# Tuning a minibinder against TcpC

The target is the conjugative transposon protein TcpC from Bacillota.

Target sequence: MQNPTLAPAVEKSDYEPKTPETDASVDADTVNDATAFLETFFKLYPTATEKELAYYVSGNVLEPIGRDYLYSELVNPVFTKDGDNVKVKVAVKFLDNQTKATQVSQYELVLHKDSNWKIVG

Starting binder sequence: QYNFSNPSAFIMYLIFLIIRYIDRGEYDSEEVQQLVNELRRAIREMKRKGEGDEAQIREFEDTLEDLERQL

Here is the predicted structure of the unmutated complex.
């Protein structure tokens, strides 16, 4: 198993800043924090089981997909305020490890941060 | 090989990996212990550096304790 490494938050160039299409009432720090959560989530999601998802997804709002996909990037995430929650529309690029083709999947999610982020809708 | 943009994301990833090992029910105890040690270290560093708030840290610590009980 490959050990993950903690990267410096400020100078990483693997992911450029998000587009300005985000709702102005969602502050930049929240957008950056939520983006980091989503990047981590989608790195894990393709092979995640119900037990793994239970820590970060409320109920069954997202089901396991069981695909041999490698997370590539988030595409044009758009964050809007949804009361105390944050709504995001985003496309996620994966590499299908079997076919080597790019897979792009669309997501509309509601995120909530109590102590840490969860997908609630 | 993934890089993580902040310590919460790194901790989330470690937690997922440990849960994955527990879920499989057959795991290399040495490899899982290394992940647990990395998780503990990451939480301590986040706390030492003043990154994240107290509620966030406490939740990570509670999660670590919960995972240790399952192993």
């Amino acid at each position: 198993m490959q050990n993950p490494t903690l990267a410096p938050a400020v100078e990483k160039s693997d992911y450029e800043p998000k587009t300005p299409e985000t709702d102005a009432s969602v502050d930049a720090d929240t957008v950056n924090d939520a983006t980091a959560f989503l990047e981590t989530f989608f790195k894990l999601y393709p092979t995640a089981t119900e037990k793994e998802l239970a820590y970060y997804v409320s109920g069954n709002v997202l089901e396991p997909i069981g695909r041999d996909y490698l997370y590539s990037e988030l595409v044009n995430p758009v964050f809007t305020k949804d009361g105390d929650n944050v709504k995001v529309k985003v496309a996620v690029k994966f590499l299908d490890n079997q076919t080597k083709a790019t897979q792009v999947s669309q997501y509309e999610l509601v995120l909530h941060k109590d102590s840490n982020w969860k997908i609630v809708g | 090989q993934y890089n993580f943009s902040n310590p919460s994301a790194f901790i989330m990833y470690l937690i997922f990996l440990i849960i994955r090992y527990i879920d499989r029910g057959e795991y290399d105890s040495e490899e899982v212990q290394q992940l647990v040690n990395e998780l503990r270290r990451a939480i301590r560093e986040m706390k030492r550096k003043g990154e994240g708030d107290e509620a966030q840290i406490r939740e990570f610590e509670d999660t670590l304790e919960d995972l240790e009980r399952q192993l």

All structures and binding effects described here are computed predictions, and none has been measured in a laboratory.

## Step 1. Positions 12 and 64

With the binder mutations methionine 12 to leucine and leucine 64 to tyrosine, predicted binding worsens. Met12, in the binder's first helix, lies against target Phe37, Thr40 and Tyr56. Leucine retains only target Thr40, and the binder shifts. Position 64, in the third helix, makes no lasting contact in either form. The shorter, branched leucine may lack the reach for this aromatic patch, although neither mutation is tested alone.

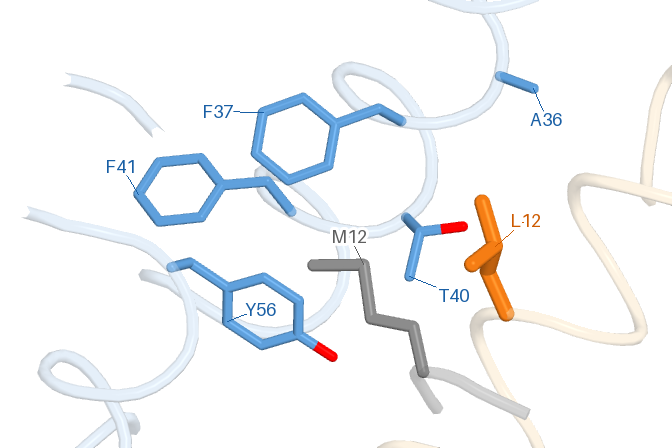
Methionine 12 to leucine, with the old side chain gray, the new one orange, and target residues including Phe37, Thr40 and Tyr56 blue. Throughout, dashed lines are the polar contacts of just the one model drawn; the text goes by what most predictions agree on, which may be fewer bonds.

## Step 2. Positions 5 and 10

On this prediction, serine 5 to methionine with phenylalanine 10 to isoleucine would make binding weaker. Binder Ser5, in the N-terminal loop, grazes target Ala36 and Glu39, whereas methionine finds no stable partner. Position 10, in the first helix, has none before or after. Binder Tyr2 also stops resting on target Lys43, which suggests a disturbed loop.

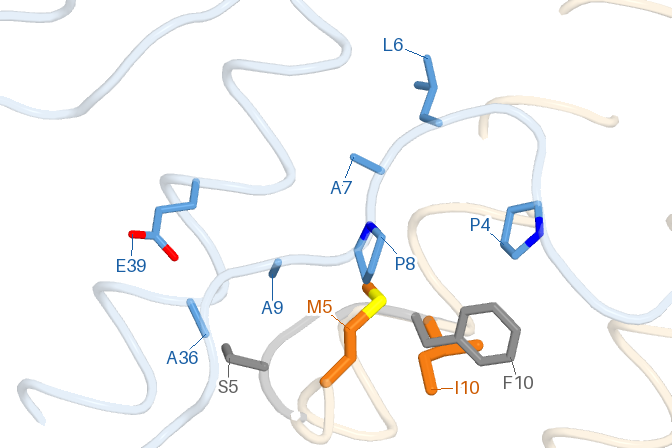
Serine 5 to methionine and phenylalanine 10 to isoleucine, with target residues including Pro4, Leu6, Ala36 and Glu39.

## Step 3. Positions 3 and 23

In the modelled complex, asparagine 3 to tyrosine with aspartate 23 to glycine is roughly affinity-neutral. Loop position 3 loses its backbone hydrogen bond to target Lys43. Glycine gives up the aspartate's hydrogen bond to target Thr49 and its contact with target Lys51, but also removes a negative charge beside target Glu52. That relief, with a new hydrogen bond from binder Arg20 to the backbone of target Leu44, may offset the losses. The starting design remains the current lead.

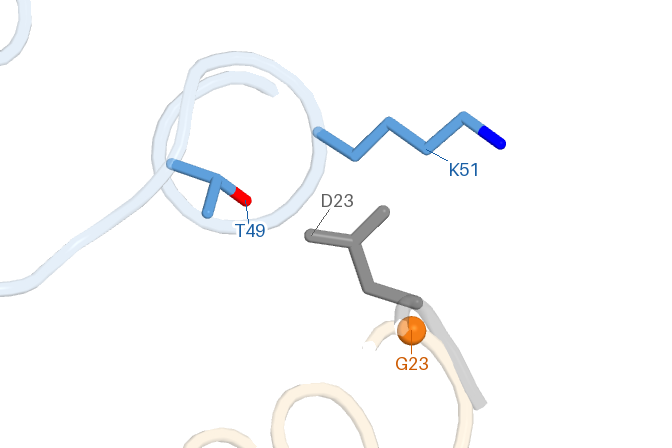
Aspartate 23 to glycine, with target Thr49 and Lys51.

## Step 4. Positions 4 and 60

Once phenylalanine 4 to arginine and phenylalanine 60 to isoleucine are introduced, the binder is predicted to bind more loosely. In the current lead, Phe4 brushes target Thr40 and Lys43, while Phe60, in the third helix, rests on target Asn116. The variant cannot be placed reliably, so repulsion between the arginine and target Lys43 is only a conjecture.

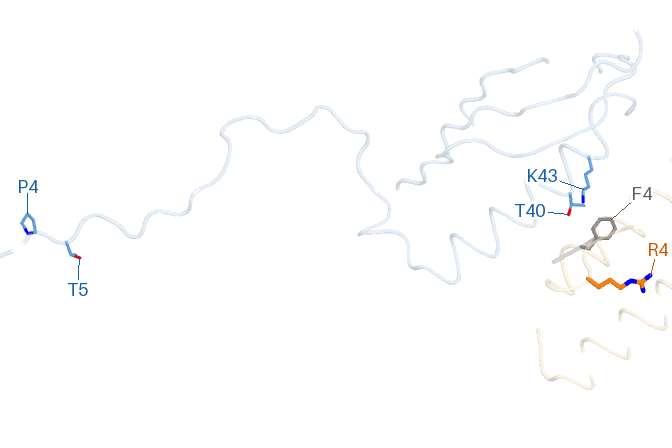
Phenylalanine 4 to arginine, with target Pro4, Thr5, Thr40 and Lys43.

## Step 5. Positions 10 and 21

For predicted binding, phenylalanine 10 to valine with tyrosine 21 to valine is about neutral. Neither of these first-helix positions engages the target steadily, before or after, which probably explains why their aromatic rings are dispensable. The mutations are not kept.

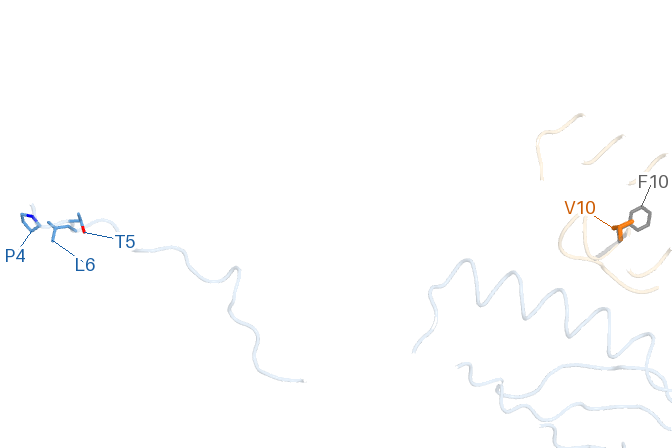
Phenylalanine 10 to valine, with target Pro4, Thr5 and Leu6.

## Step 6. Positions 16 and 19

Phenylalanine 16 to lysine and isoleucine 19 to asparagine, in the binder's first helix, greatly weaken predicted binding. In the current lead, Phe16 sits among target Leu44, Ala48, Glu52 and Tyr56, and Ile19 meets target Glu52 and Tyr55. No dependable binding arrangement emerges for the variant. Burying charged or polar groups strips them of water, a cost that this largely nonpolar surface probably cannot repay.

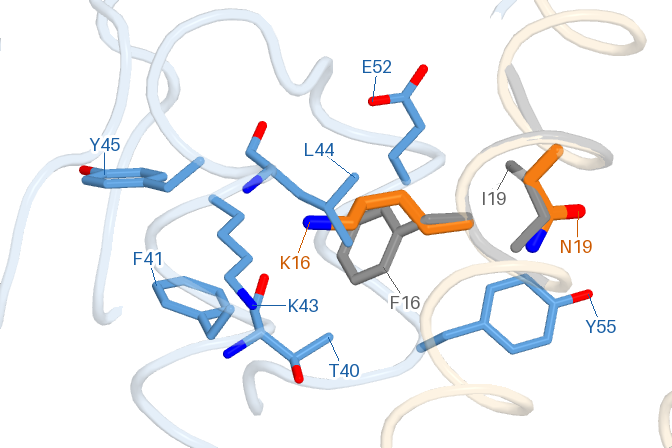
Phenylalanine 16 to lysine and isoleucine 19 to asparagine, overlaid on the earlier design's pose, with target residues including Leu44, Glu52 and Tyr55.

## Step 7. Positions 14 and 55

With leucine 14 to glutamine and alanine 55 to leucine, predicted binding roughly holds. Position 14, in the first helix, stays out of the interface. In the third helix, leucine settles against target Ser115, which alanine only skims. Binder Asp53 gains a salt bridge to target Lys113, among other new contacts, but binder Phe60 leaves target Asn116. The added contacts bring no clear net gain, and the current lead is unchanged.

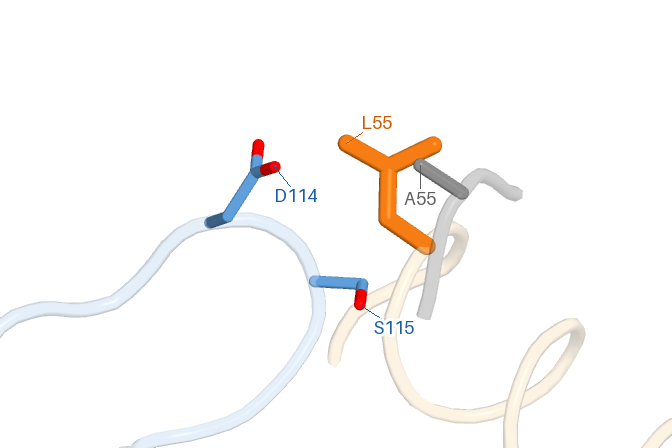
Alanine 55 to leucine, with target Asp114 and Ser115.

## Step 8. Position 19

On this prediction, isoleucine 19 to methionine would make binding stronger. Isoleucine touches target Glu52 and Tyr55, whereas methionine lies against target Lys51 and Tyr55. Elsewhere, binder Ser5 closes onto target Ala36, and binder Phe16 parts from target Tyr56. A longer, unbranched side chain plausibly fits better along the lysine's hydrocarbon stem and the tyrosine ring. This variant becomes the current lead.

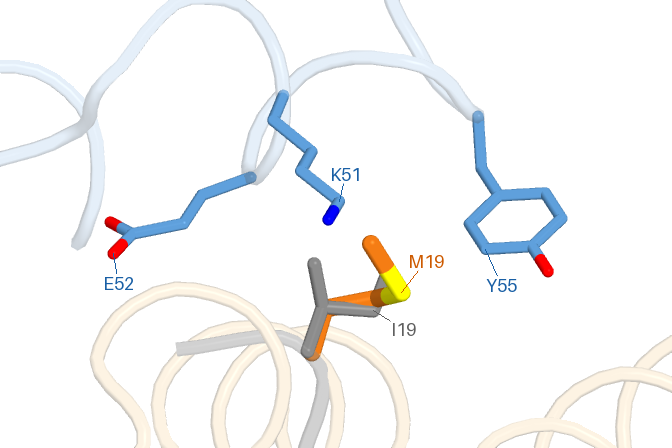
Isoleucine 19 to methionine, with target Lys51, Glu52 and Tyr55.

## Step 9. Positions 2, 3, 12 and 56

Tyrosine 2 to phenylalanine, asparagine 3 to tyrosine, methionine 12 to asparagine and glutamine 56 to glutamate together are predicted to reduce affinity sharply. In the current lead, Tyr2 and Asn3 hold target Lys43, Met12 covers target Phe37, Thr40, Phe41 and Tyr56, and Gln56 hydrogen-bonds to target Asn116. The variant's position on the target is uncertain. A short, polar asparagine seems ill suited to the aromatic patch, but its effect cannot be separated from the others.

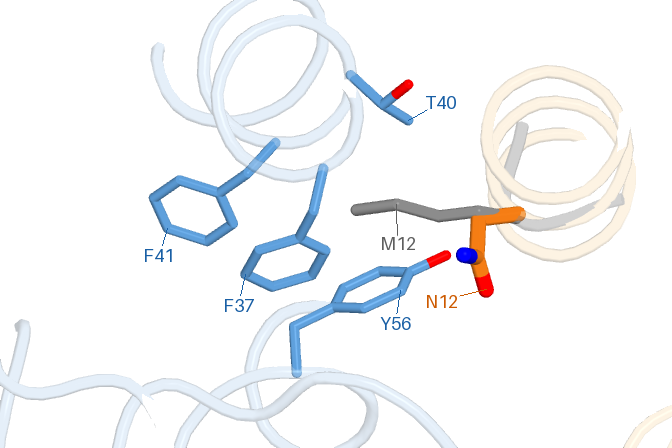
Methionine 12 to asparagine, with target Phe37, Thr40, Phe41 and Tyr56.

## Step 10. Positions 56 and 63

With glutamine 56 to aspartate and threonine 63 to isoleucine in place, the binder is expected to bind far more loosely. In the current lead's third helix, Gln56 lies against target Asn116 and hydrogen-bonds to it, while Thr63 meets target Tyr55. Aspartate is shorter than glutamine and lacks its side-chain hydrogen-bond donor, so it may break the polar link. Without a trustworthy structure for the variant, either mutation could be responsible.

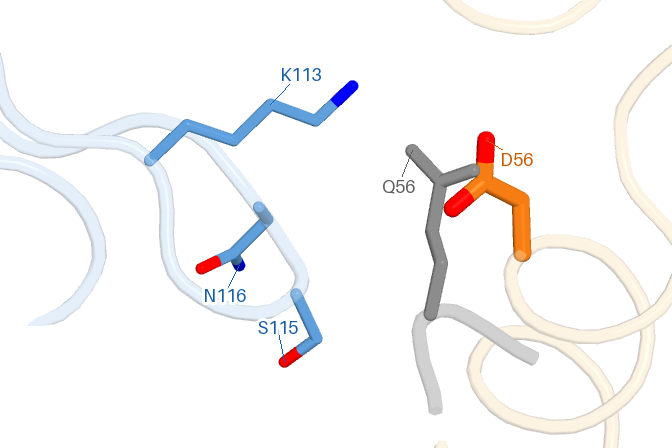
Glutamine 56 to aspartate, with target Lys113, Ser115 and Asn116.

## Step 11. Positions 5, 13, 15 and 20

For predicted binding, the combination of serine 5 to methionine, tyrosine 13 to arginine, isoleucine 15 to aspartate and arginine 20 to phenylalanine is severely detrimental. Charges replace binder Tyr13, which covers target Leu44, and binder Ile15, which meets target Tyr55 and Tyr56. Nonpolar groups replace binder Ser5, hydrogen-bonded to target Glu39, and binder Arg20, which has a hydrogen bond to target Thr47 and a salt bridge to target Glu52. The chemistry appears mismatched in both directions, although the variant yields no reliable complex to inspect.

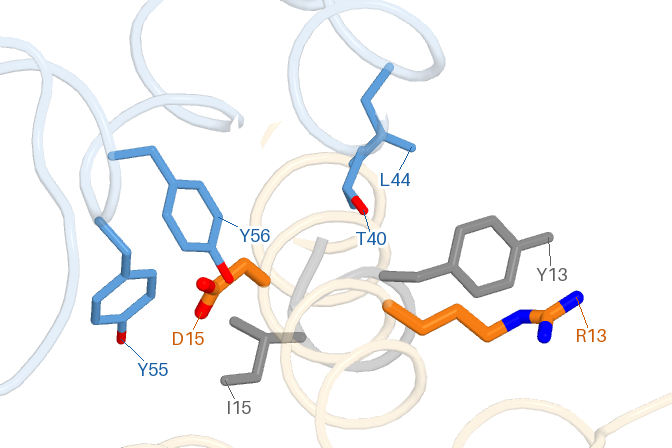
Tyrosine 13 to arginine and isoleucine 15 to aspartate, overlaid on the earlier design's pose, with target Thr40, Leu44, Tyr55 and Tyr56.

## Step 12. Positions 9 and 41

Alanine 9 to glutamine and arginine 41 to glutamine in the binder strengthen predicted binding. Ala9, in the first helix, scarcely reaches target Thr40. Glutamine hydrogen-bonds to it and extends over target Ala36 and Phe37, while binder Met12 withdraws from target Phe37 and Thr40. The backbone of binder Tyr13 also gains a hydrogen bond to target Tyr56. Position 41, in the second helix, has no regular target contact, so Gln9 is the likelier, though unproven, contributor. Both mutations enter the current lead.

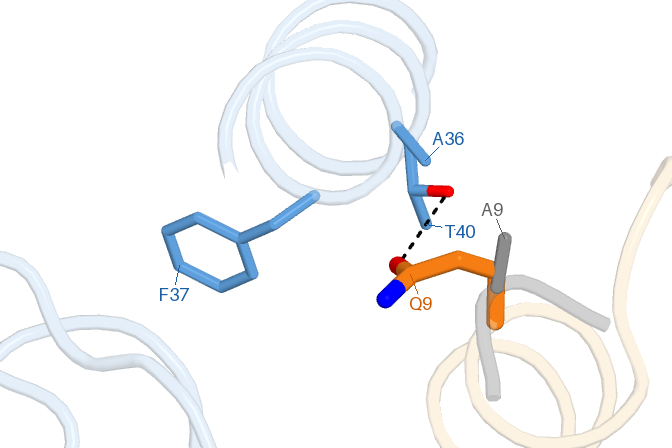
Alanine 9 to glutamine, with target Ala36, Phe37 and Thr40.

## Step 13. Positions 5 and 12

With serine 5 to arginine and methionine 12 to leucine, predicted binding worsens greatly. In the current lead, Ser5 has no stable partner, but Met12 lies against target Tyr55 and Tyr56, with a backbone hydrogen bond to the latter. The variant finds no well-defined placement. As in step 1, leucine at position 12 accompanies a loss, which suggests that methionine's shape matters as well as its hydrophobicity.

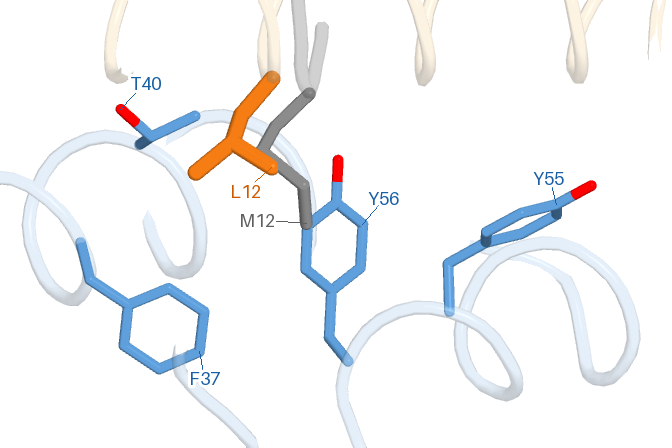
Methionine 12 to leucine, with target Phe37, Thr40, Tyr55 and Tyr56.

## Step 14. Positions 12, 15, 19 and 59

On this prediction, methionine 12 to isoleucine, isoleucine 15 to valine, methionine 19 to valine and glutamate 59 to lysine would make binding much weaker. The binder shifts, with Ile12 meeting target Phe37, Thr40 and Tyr56, and both valines keeping their predecessors' partners. In the third helix, binder Glu59 hydrogen-bonds to target Ser115 and Asn116, whereas lysine hardly reaches them. Lost hydrogen bonds and thinner packing by the shorter side chains may both contribute.

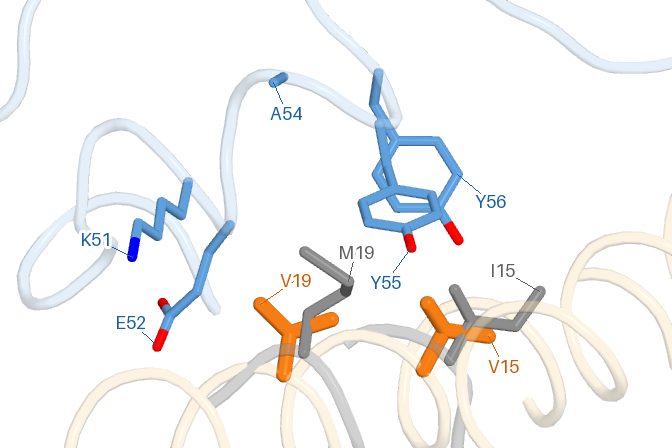
Methionine 19 to valine and isoleucine 15 to valine, with target Lys51, Glu52, Ala54, Tyr55 and Tyr56.

## Step 15. Positions 5 and 9

In the modelled complex, serine 5 to arginine with glutamine 9 to alanine is an affinity-reducing change. Arginine gains contact with target Ala36 and a salt bridge to target Glu39. Alanine keeps target Ala36 but loses target Phe37 and the hydrogen bond to target Thr40. The binder moves, and its hydrogen bonds from Tyr2 to target Lys43 and from Tyr13 to target Tyr56 disappear. The new salt bridge apparently does not cover these losses.

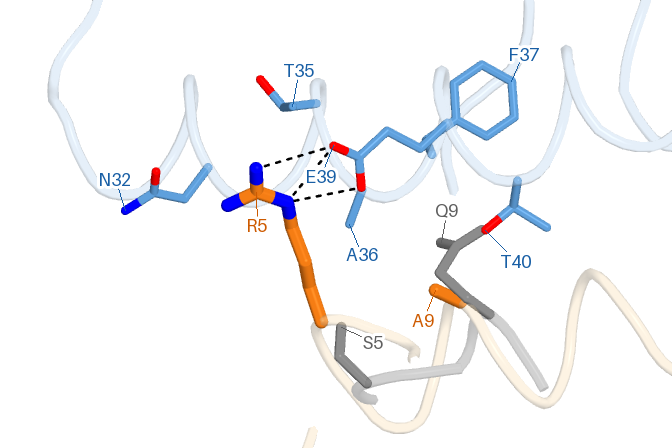
Glutamine 9 to alanine and serine 5 to arginine, with target residues including Ala36, Phe37, Glu39 and Thr40.

## Step 16. Positions 5, 9, 23 and 59

Once serine 5 to arginine, glutamine 9 to alanine, aspartate 23 to histidine and glutamate 59 to aspartate are introduced, the binder is predicted to bind more tightly. It repositions, with Arg5 paired to target Glu39 and Ala9 against target Thr40. Binder His23 keeps contact with target Lys51 and, although the hydrogen bond to target Thr49 is lost, no longer sets a negative charge beside target Glu52. Binder Asp59 still touches target Ser115 and hydrogen-bonds to target Asn116.

The first two mutations are unfavorable by themselves in step 15, so the rescue comes from His23, Asp59 or both. Relieving repulsion while keeping a side-chain contact, which glycine does not do in step 3, is one plausible reason. All four mutations are carried forward.

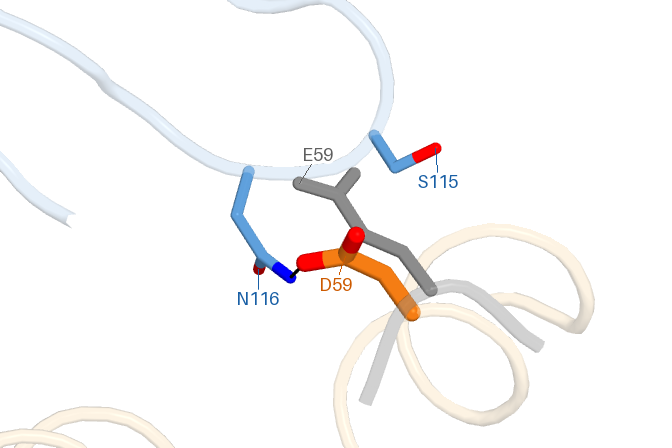
Glutamate 59 to aspartate, with target Ser115 and Asn116.

## Step 17. Positions 10 and 63

For predicted binding, phenylalanine 10 to arginine with threonine 63 to valine is beneficial. Position 10 still has no steady target partner. Valine replaces threonine's hydroxyl with a methyl group and stays against target Tyr55, whose ring may prefer the less polar neighbor. Binder Tyr2 moves its hydrogen bond from the backbone of target Lys43 to that of target Tyr71, and binder Phe4 settles on target Lys43. These contacts do not reveal which mutation matters more, and both are kept.

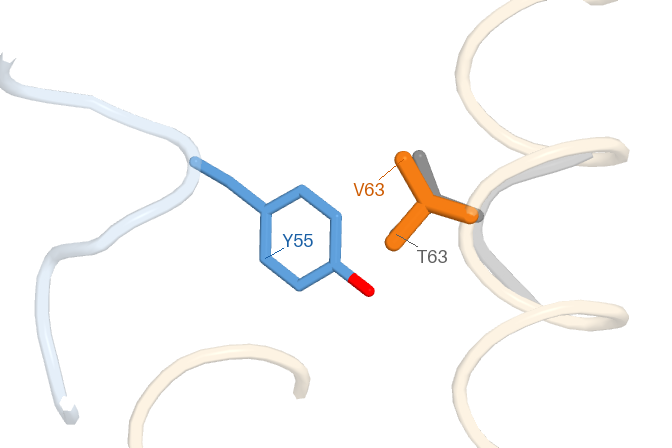
Threonine 63 to valine, with target Tyr55.

## The resulting design

The lead from step 17 is the best overall, with far better predicted binding than the start and a confidently modelled interface. It differs from the start by Arg5, Arg10, Met19, His23, Gln41, Asp59 and Val63.

Final binder sequence: QYNFRNPSARIMYLIFLIMRYIHRGEYDSEEVQQLVNELRQAIREMKRKGEGDEAQIRDFEDVLEDLERQL

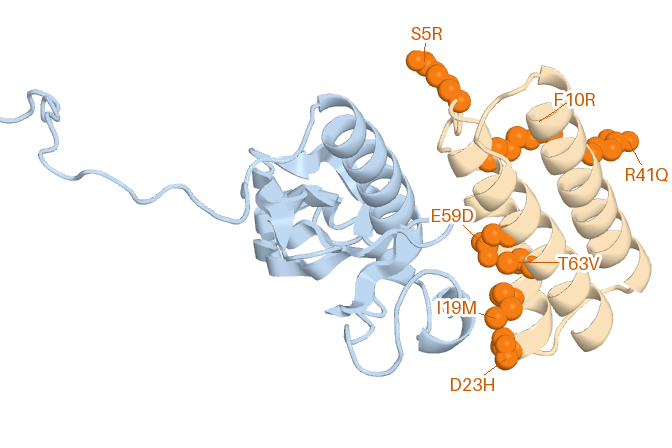
The whole final complex, with the target pale blue, the binder pale orange, and side chains that differ from the start as orange spheres.

## What TcpC asks of a binder

The predictions favor a nonpolar face on the binder's first helix. Binder Met12 covers target Phe37, Phe41 and Tyr56, the rings of binder Tyr13 and Phe16 meet target Leu44, and binder Ile15 and Met19 meet target Tyr55. Long, flexible methionine is preferred to isoleucine at position 19, and every variant replacing it at position 12 fares worse, though always alongside other mutations.

Around this face, the favored design places Arg20 and Arg24 against target Glu52, with a nonacidic His23 nearby. Its third helix offers polar Gln56 and Asp59 to the target's Ser115–Asn116 loop and compact Val63 to target Tyr55, while its aromatic Tyr2 and Phe4 rest on target Lys43.

The predictions argue against charged or strongly polar residues in the nonpolar face, and against shorter, branched replacements for its methionines. More tentatively, because the evidence comes from combined mutations, they disfavor removing Arg20, shortening Gln56 to aspartate or reversing the charge at position 59.